Binding an arginine-rich surface on a nuclear transport factor 2 family protein

A surface that mixes positive charge with exposed hydrocarbon asks two things of a binder. It must accommodate arginines, which are flexible and costly to strip of water, while fitting closely around nonpolar side chains. The site considered here, on a nuclear transport factor 2 family protein from Sphingopyxis sp. MSC1_008, poses this problem to an 84-residue minibinder. All structures and outcomes below come from a structural model and are plausible predictions that no measurement has verified.

The target sequence is MISPARAPARADPNPCGANMSLSSSSTQEEINAHYRAALTAYTDAFTARDPEAILKLFAPGASLEDPVGSGRFVNGIDALRPYFIRACGRDIKMRIDGHISCSKGDAACAPIRVDVDGSVIHAISVARFDQEGLIIRYEAYWGPGDLEGPDPSIGRPI

The starting binder is GELKKKLFEAFKAVAKSEIKEIRELEKPGPNEETESEIRRMAAYYAKDLFNYGKYVSKKKEKLSPSDIINLIKEAYYEAYKELA

The predicted pose of the binder on its target:
């Protein structure tokens, strides 16, 4: 039985420390804990509006699509940095909104609630990790039916 | 100081990203229509950059609103020149 992970009352953007790496000797339990900590750190860093803390979670060649189906991919740290800086200029809060599920492979998934500029997005996010525990792919699944309020147009409007 | 430099680089990274995105959608080198669209996009996102600058500056070195605006303006001009 896996319990939901929750940051302490005074949210620490990186509660598992600065080292997000895994080793070849890591157990499945340690790997799962790392993945859950990474997703929690992602939402905490967004809520803290700290783009460099967000970037530390990603591999240099990582890609992001948000929402999936938009055709807008953000590839590599040089593109991710401005993307996160823009998002951190918004009135944004993120939190894990349910159970974080970890695959036997390299993935973790969670429902994520995003409060942004008075609107709410209900997403299912999927992160895939490299062997060192950095995010190599981040996909946010949501569409118009999962949005409450005006379209916040995070990033360039489509 | 260090805050101004960090903010300038962050703003320039955003400006470069916006200019590249607009130019890829327009599929041209620089031209009057493309540069007009770049200015329109900069105005659209200026609020986000200004708010980010305010958030960061409140934590340490207090930058005036005019300092932040000038950093954004300088960052866009330098990004445009570097990508010209």
């Amino acid at each position: 039985m896996i319990s939901p992970a929750r940051a302490p009352a005074r949210a620490d953007p990186n509660p598992c420390g600065a080292n997000m790496s895994l080793s070849s000797s890591s157990t499945q339990e340690e790997i799962n804990a790392h993945y859950r900590a990474a997703l929690t750190a992602y939402t905490d860093a967004f809520t803290a509006r700290d783009p460099e803390a967000i970037l530390k979670l990603f591999a240099p060649g990582a890609s992001l699509e948000d929402p999936v189906g938009s055709g807008r991919f953000v590839n590599g740290i040089d593109a991710l940095r401005p993307y996160f800086i823009r998002a951190c200029g918004r009135d944004i809060k993120m939190r894990i909104d349910g159970h974080i599920s970890c695959s036997k492979g390299d993935a973790a998934c969670a429902p994520i609630r995003v409060d942004v500029d008075g609107s709410v997005i209900h997403a299912i996010s999927v992160a895939r990790f490299d062997q060192e525990g950095l995010i190599i792919r981040y996909e946010a699944y949501w569409g118009p039916g999962d949005l409450e309020g005006p379209d916040p147009s995070i990033g360039r409007p489509i | 100081g260090e805050l101004k430099k960090k903010l300038f680089e962050a703003f320039k990274a955003v400006a470069k990203s916006e200019i590249k995105e607009i130019r890829e959608l327009e599929k041209p080198g620089p031209n009057e229509e493309t540069e007009s669209e770049i200015r329109r996009m900069a105005a659209y996102y200026a609020k986000d950059l200004f708010n980010y600058g305010k958030y960061v500056s409140k934590k340490k070195e207090k930058l005036s609103p005019s300092d932040i605006i000038n950093l954004i303006k300088e960052a866009y001009y330098e990004a445009y020149k570097e990508l010209a």

The binder initially presents two helices to the site. Its first helix lies against target Pro82, Ile85 and Arg86. Its second runs from target Arg156 and Pro157, past Arg90, to Ala48 and Arg49, with binder Tyr52 resting on target Pro51, Ile85 and Cys88. Each round modifies the best design so far and is judged against it.

Round 1 makes the replacement D48N in the second helix, where binder Asp48 forms a salt bridge with target Arg90. The variant ranks lower. Asn48 only grazes target Arg86, Gly89 and Arg90, although binder Asn51 settles against target Gly89. Since asparagine keeps the shape of aspartate without its charge, the missing ion pair is the likely cause.

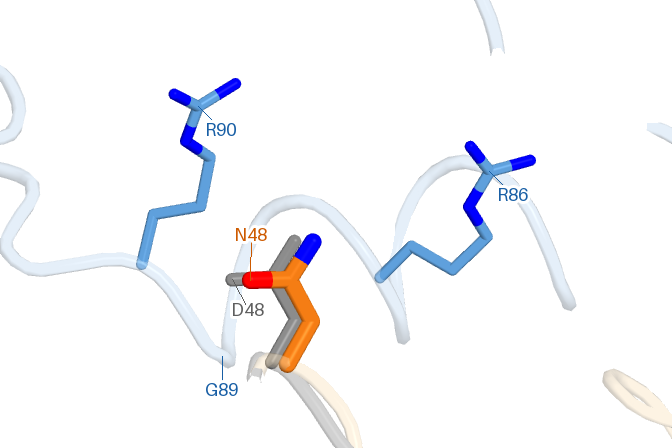
D48N beside target Arg86, Gly89 and Arg90, with the old side chain in gray, the new one in orange and target residues in blue. Each close-up shows one of several predicted models, with close polar atoms joined by dashes; the text counts only contacts that most of the models share.

Round 2 tests L49F at the next position, whose leucine lightly brushes target Ile85. The replacement is predicted to diminish binding sharply, and the binder can no longer be placed reliably. A rigid aromatic ring may not fit the space that leucine occupies.

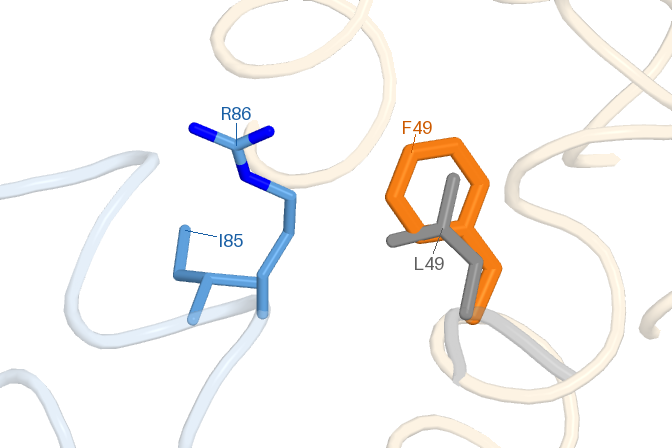
L49F near target Ile85 and Arg86.

In round 3, V14T alters a first-helix valine that lies against target Pro82, Ile85 and Arg86. This variant is expected to be a weaker binder. Thr14 keeps Pro82 and Arg86 but loses Ile85. Threonine exchanges one methyl group of valine for a hydroxyl, which probably suits this nonpolar patch poorly.

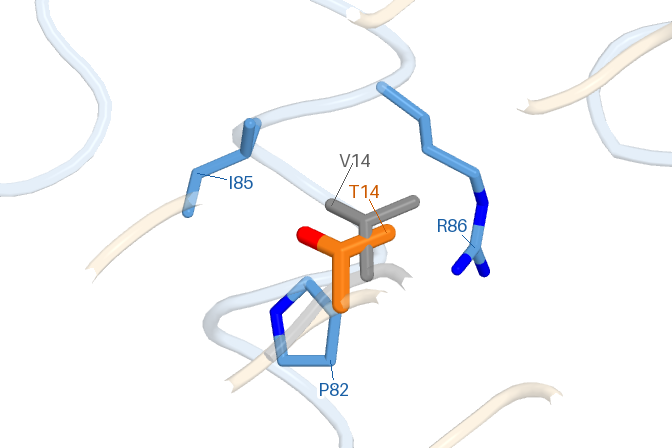
V14T with target Pro82, Ile85 and Arg86.

Round 4 applies N51G to a second-helix asparagine that makes only glancing contact with target Gly89. The change is computed to be strongly unfavorable and leaves no dependable bound structure. So light a contact does not explain the result. Glycine can loosen a helix, but whether it does so here is uncertain.

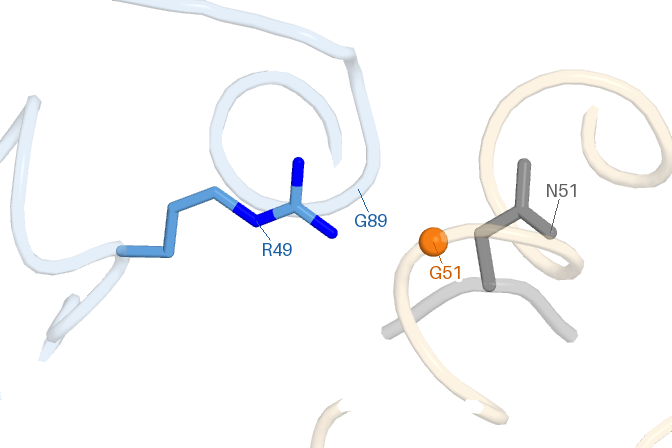
N51G near target Arg49 and Gly89, with the variant superimposed on its parent's pose.

Round 5 introduces A13P in the first helix, where the alanine just reaches target Pro82. The variant ranks far lower, and its position on the target is uncertain. Proline lacks the backbone NH needed for helical hydrogen bonding, so it probably distorts the helix immediately beside binder Val14.

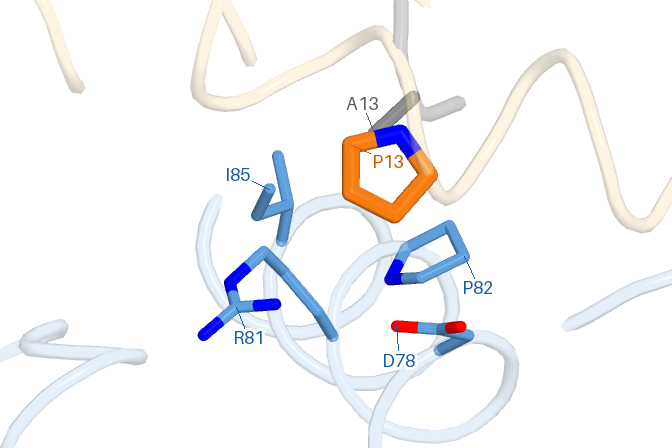
A13P near target Asp78, Arg81, Pro82 and Ile85, with the variant superimposed on its parent's pose.

In round 6, M41V shortens a second-helix methionine that skims target Arg156. The replacement is predicted to boost binding, and the variant becomes the best design so far. Val41 makes no persistent contact with the target, and binder Tyr44 loses its contact with target Pro157. The contacts therefore offer no explanation for the gain.

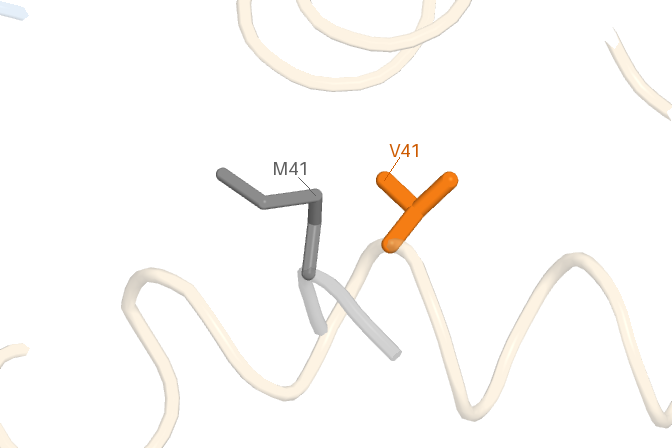
M41V with the two binders superimposed and no target residue close enough to be drawn.

Round 7 examines Y55E in the second helix. Binder Tyr55 lies against target Ala48 and Arg49 and hydrogen-bonds to the Ala48 backbone. The change is expected to reduce affinity, even though Glu55 forms a salt bridge with Arg49, binder Lys59 takes over the backbone bond, and binder Glu21 pairs with target Arg86. Meanwhile binder Ala10 and Ala13 lose contact with target Ile85 and Arg81, respectively. The new ion pairs may not compensate for this looser fit of the first helix.

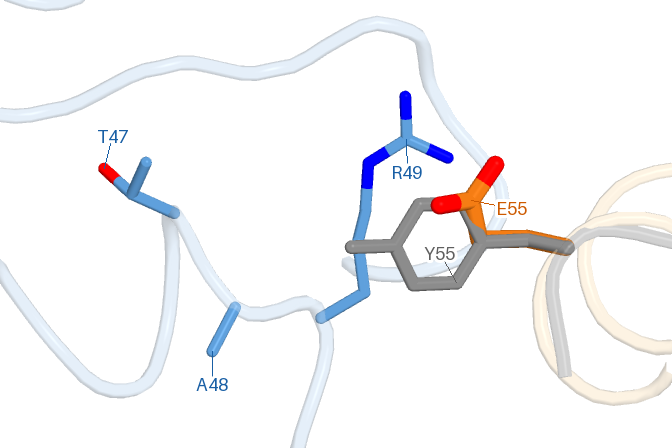
Y55E beside target Thr47, Ala48 and Arg49.

Round 8 makes the replacement I38K at a second-helix position with no consistent target contact. It is computed to be favorable and is carried forward with M41V. Lys38 also stays clear of the target, but binder Glu18 now forms a salt bridge with target Arg156, and both Glu18 and binder Ile22 lie against that arginine. The benefit seems indirect, perhaps arising from a shift in how the helices sit together.

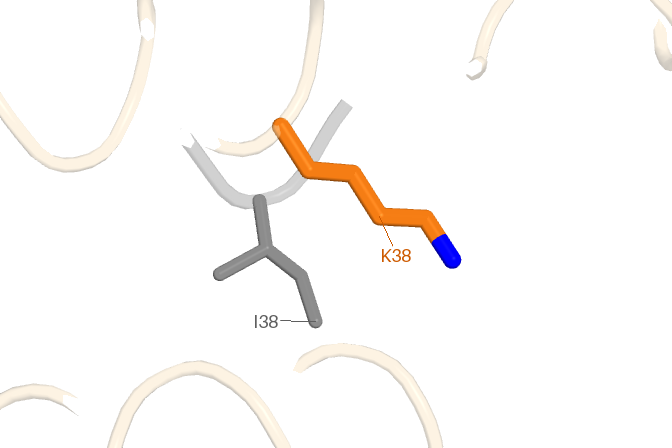
I38K, with no target residue close enough to be drawn.

Round 9 combines S17H/Y45E. Binder Ser17, in the first helix, contacts target Pro82, while binder Tyr45, in the second, contacts target Arg86. The pair ranks much lower. His17 reaches target Ala79 as well as Pro82, and Glu45 touches Arg86 without forming a salt bridge. Binder Glu21 and Asn51 also gain contacts, with target Ile158 and Gly89. Histidine may be too bulky, or the carboxylate may be buried without a partner, but the two effects cannot be separated.

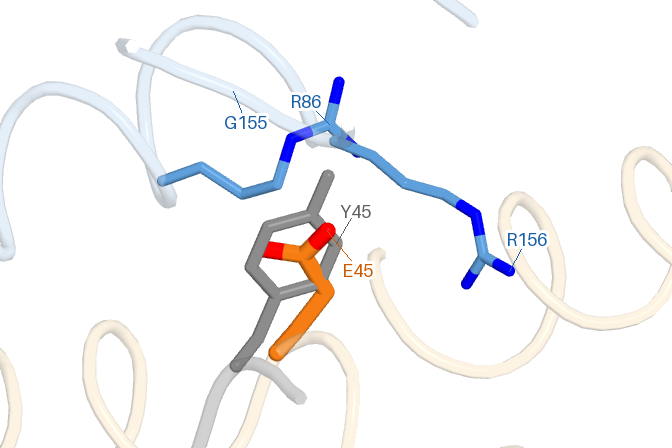
The Y45E replacement of S17H/Y45E, with target Arg86, Gly155 and Arg156.

Round 10 pairs V14Y/N51E, changing the valine that meets target Pro82, Ile85 and Arg86 and the asparagine at the edge of target Gly89. The variant is expected to be a much weaker binder, and no reliable complex emerges. Tyrosine could crowd the space that valine fills, although the glutamate may equally be responsible.

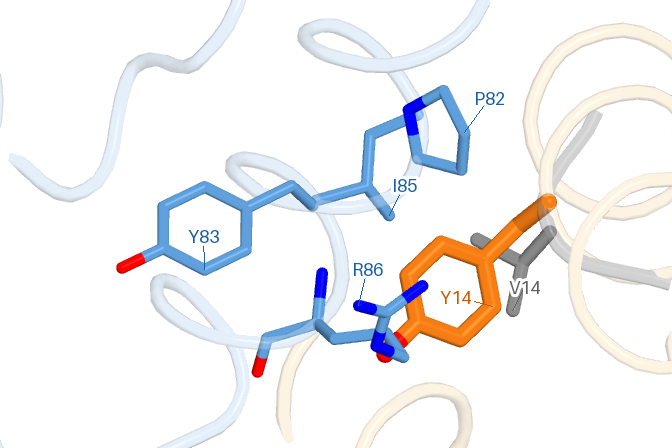
The V14Y replacement of V14Y/N51E near target Pro82, Tyr83, Ile85 and Arg86, superimposed on the parent's pose.

In round 11, D48L exchanges the binder aspartate paired with target Arg90 for leucine. This is predicted to diminish binding severely, leaving the binder without a well-defined placement. Asparagine is at least polar, whereas leucine offers the nearby arginines neither charge nor hydrogen bonds, which may explain its larger penalty.

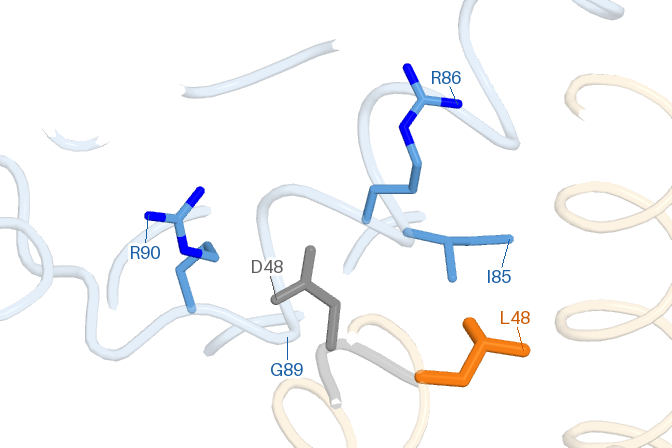
D48L near target Ile85, Arg86, Gly89 and Arg90, with the variant superimposed on its parent's pose.

Round 12 tests E18Q on the first-helix glutamate that lies against target Arg156 and forms a salt bridge with it. The replacement is computed to be unfavorable. Gln18 merely grazes target Ile158, binder Ile22 moves from Arg156 to Ile158, and binder Tyr44 also meets Ile158. The negative charge probably helps hold Arg156 against the first helix.

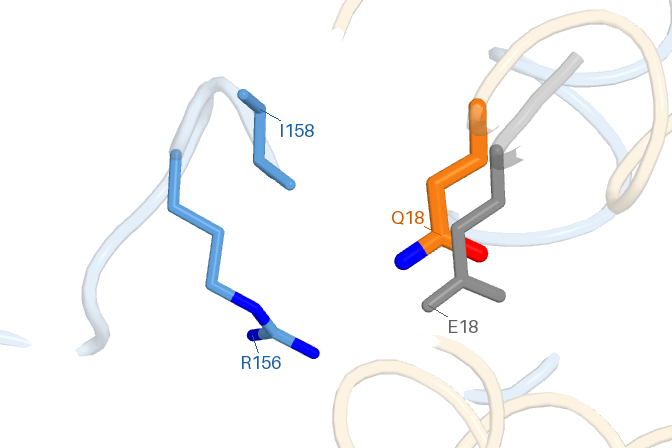
E18Q with target Arg156 and Ile158.

Round 13 combines Y45A/N51G in the second helix, where the tyrosine rests on target Arg86 and the asparagine brushes target Gly89. Together they are expected to enhance affinity, and both join the best design so far. Ala45 still touches Arg86, while Gly51 lightly meets target Arg49 and Gly89. Binder Glu18 lies less closely against target Arg156 but gains a salt bridge to Arg86. That arginine also gains a hydrogen bond from the binder's Tyr44 backbone and contact with binder Asp48. Removing the ring plausibly makes room for Arg86. Although N51G alone ranks far lower in round 4, that design also lacks M41V and I38K, so neither replacement can be credited separately.

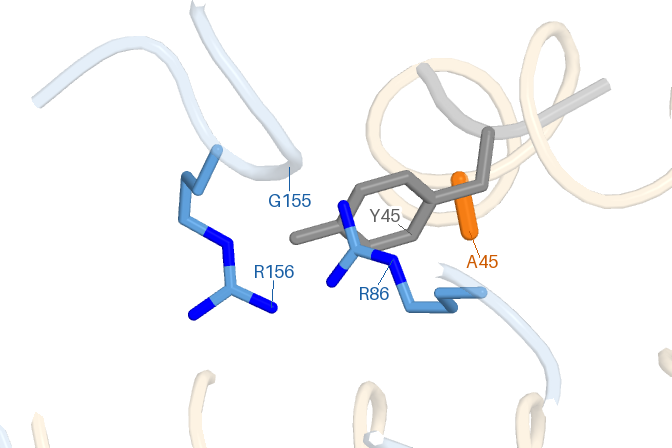
The Y45A replacement of Y45A/N51G, with target Arg86, Gly155 and Arg156.

Round 14 applies A10I to a first-helix alanine in contact with target Ile85. The variant ranks lower. Ile10 keeps that contact, and binder Glu18 moves against target Arg86, so no lost interaction accounts for the decline. The branched side chain may be too large for a position that alanine already fills.

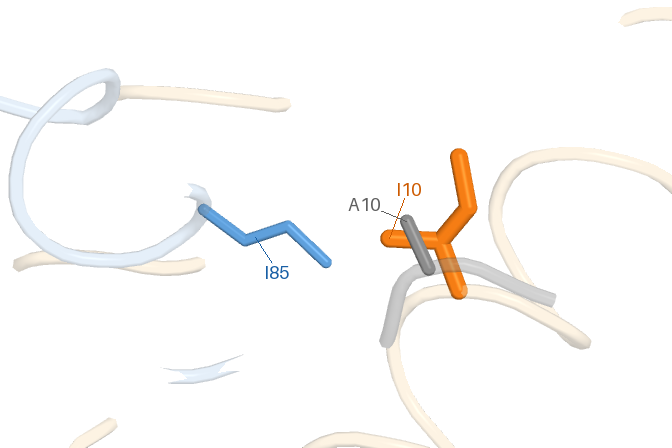
A10I beside target Ile85.

In round 15, K60L changes a binder loop lysine that has no regular contact with the target. The replacement is expected to reduce affinity greatly. Leu60 does not engage the target either, yet binder Glu21 loses a salt bridge to target Arg156, and binder Tyr44 loses its backbone bond to target Arg86 and its contact with Pro157. How the loop causes these distant losses is unclear.

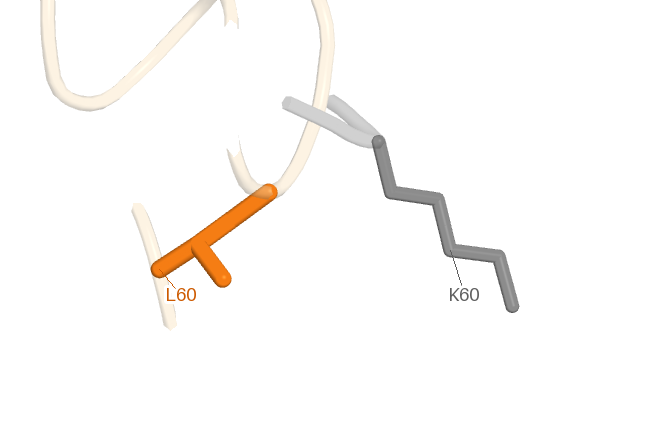
K60L, with no target residue close enough to be drawn.

Round 16 makes the replacement E21D, shortening a first-helix glutamate that lies along target Arg156 and pairs with its charge. Predicted binding is essentially unchanged, and Glu21 is retained. Asp21 loses the salt bridge and only skims target Pro157, while binder Tyr44 shifts from Pro157 to target Ile158. This ion pair appears dispensable, perhaps because binder Glu18 also serves Arg156.

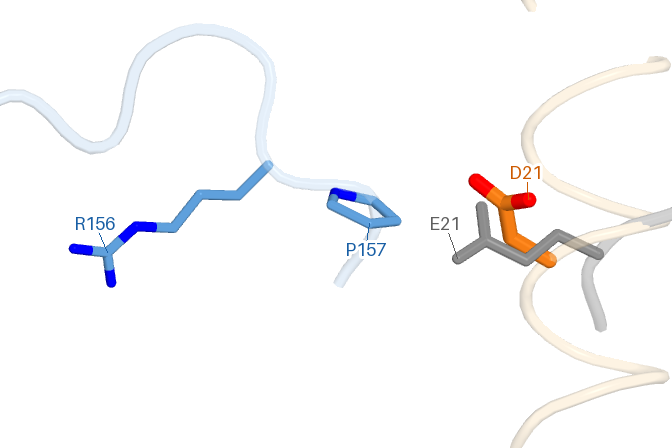
E21D with target Arg156 and Pro157.

Round 17 tests Y55S on the binder tyrosine that covers target Ala48 and Arg49 and bonds to the Ala48 backbone. The variant ranks about the same and is not adopted. Ser55 still touches Arg49, and binder Lys59 supplies the backbone bond. The ring thus seems unnecessary in this design. Lys59 also steps in with Y55E, so the penalty there may reflect the glutamate itself or the different parent design.

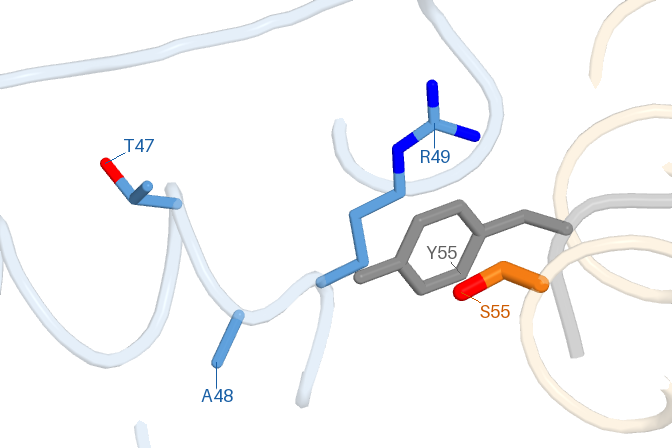
Y55S beside target Thr47, Ala48 and Arg49.

Round 18 introduces Y44F in the second helix, where the tyrosine rests on target Pro157 and bonds through its backbone to target Arg86. The change is computed to be neutral, so Tyr44 stays. Phe44 preserves both interactions and also contacts target Arg156, suggesting that the hydroxyl contributes little.

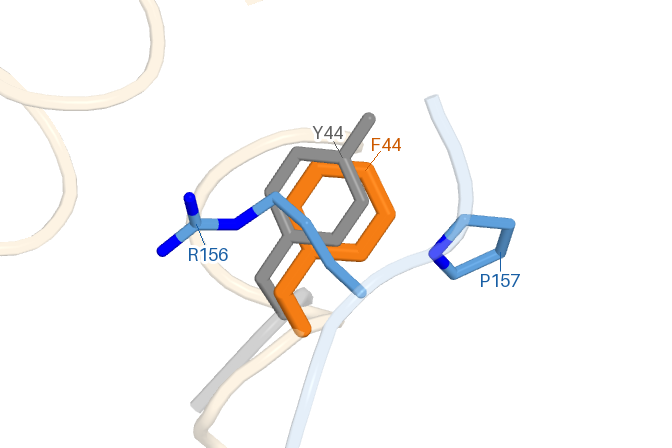
Y44F with target Arg156 and Pro157.

The best design overall is that of round 13, carrying I38K/M41V/Y45A/N51G. It ranks far higher than the starting binder, and its interface is predicted with confidence.

Its sequence is GELKKKLFEAFKAVAKSEIKEIRELEKPGPNEETESEKRRVAAYAAKDLFGYGKYVSKKKEKLSPSDIINLIKEAYYEAYKELA

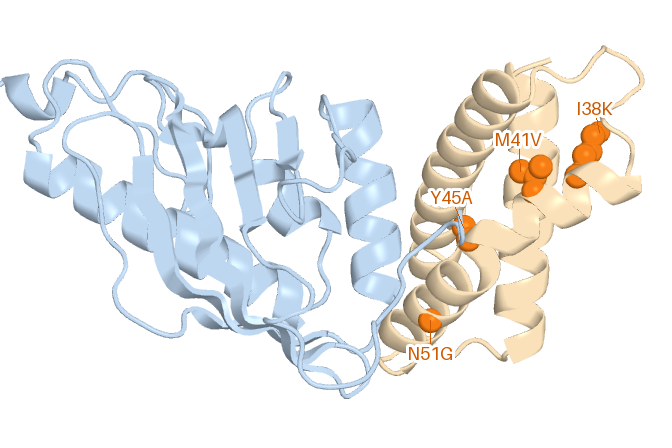
The final complex, with the target in pale blue, the binder in pale orange and side chains that differ from the start as orange spheres.

The predictions favor a binder that meets this target's arginines with well-placed carboxylates and its nonpolar patch with compact side chains. In the final model, binder Glu18 pairs with target Arg86 and Arg156, while binder Asp48 pairs with Arg86, having initially paired with Arg90. Both positions favor a negative charge, whereas the salt bridge from binder Glu21 appears optional. Around target Pro82 and Ile85, the preferred binder residues are Ala10, Val14 and Leu49. Binder Tyr52 covers target Pro51, Ile85 and Cys88 in both the starting and final models, although no round tests it. Either tyrosine or phenylalanine serves at binder position 44, and either tyrosine or serine at 55. Alanine at 45 is favored in combination with glycine at 51.

The predictions argue against neutralizing binder positions 18 and 48, adding bulk at 10 or 49, making 14 polar, or putting proline in the first helix. They also discourage adding an acid merely because an arginine is near, as at 55. Away from direct contact, they favor Lys38, Val41 and Lys60 in the binder, so positions outside the interface deserve the same care as those within it.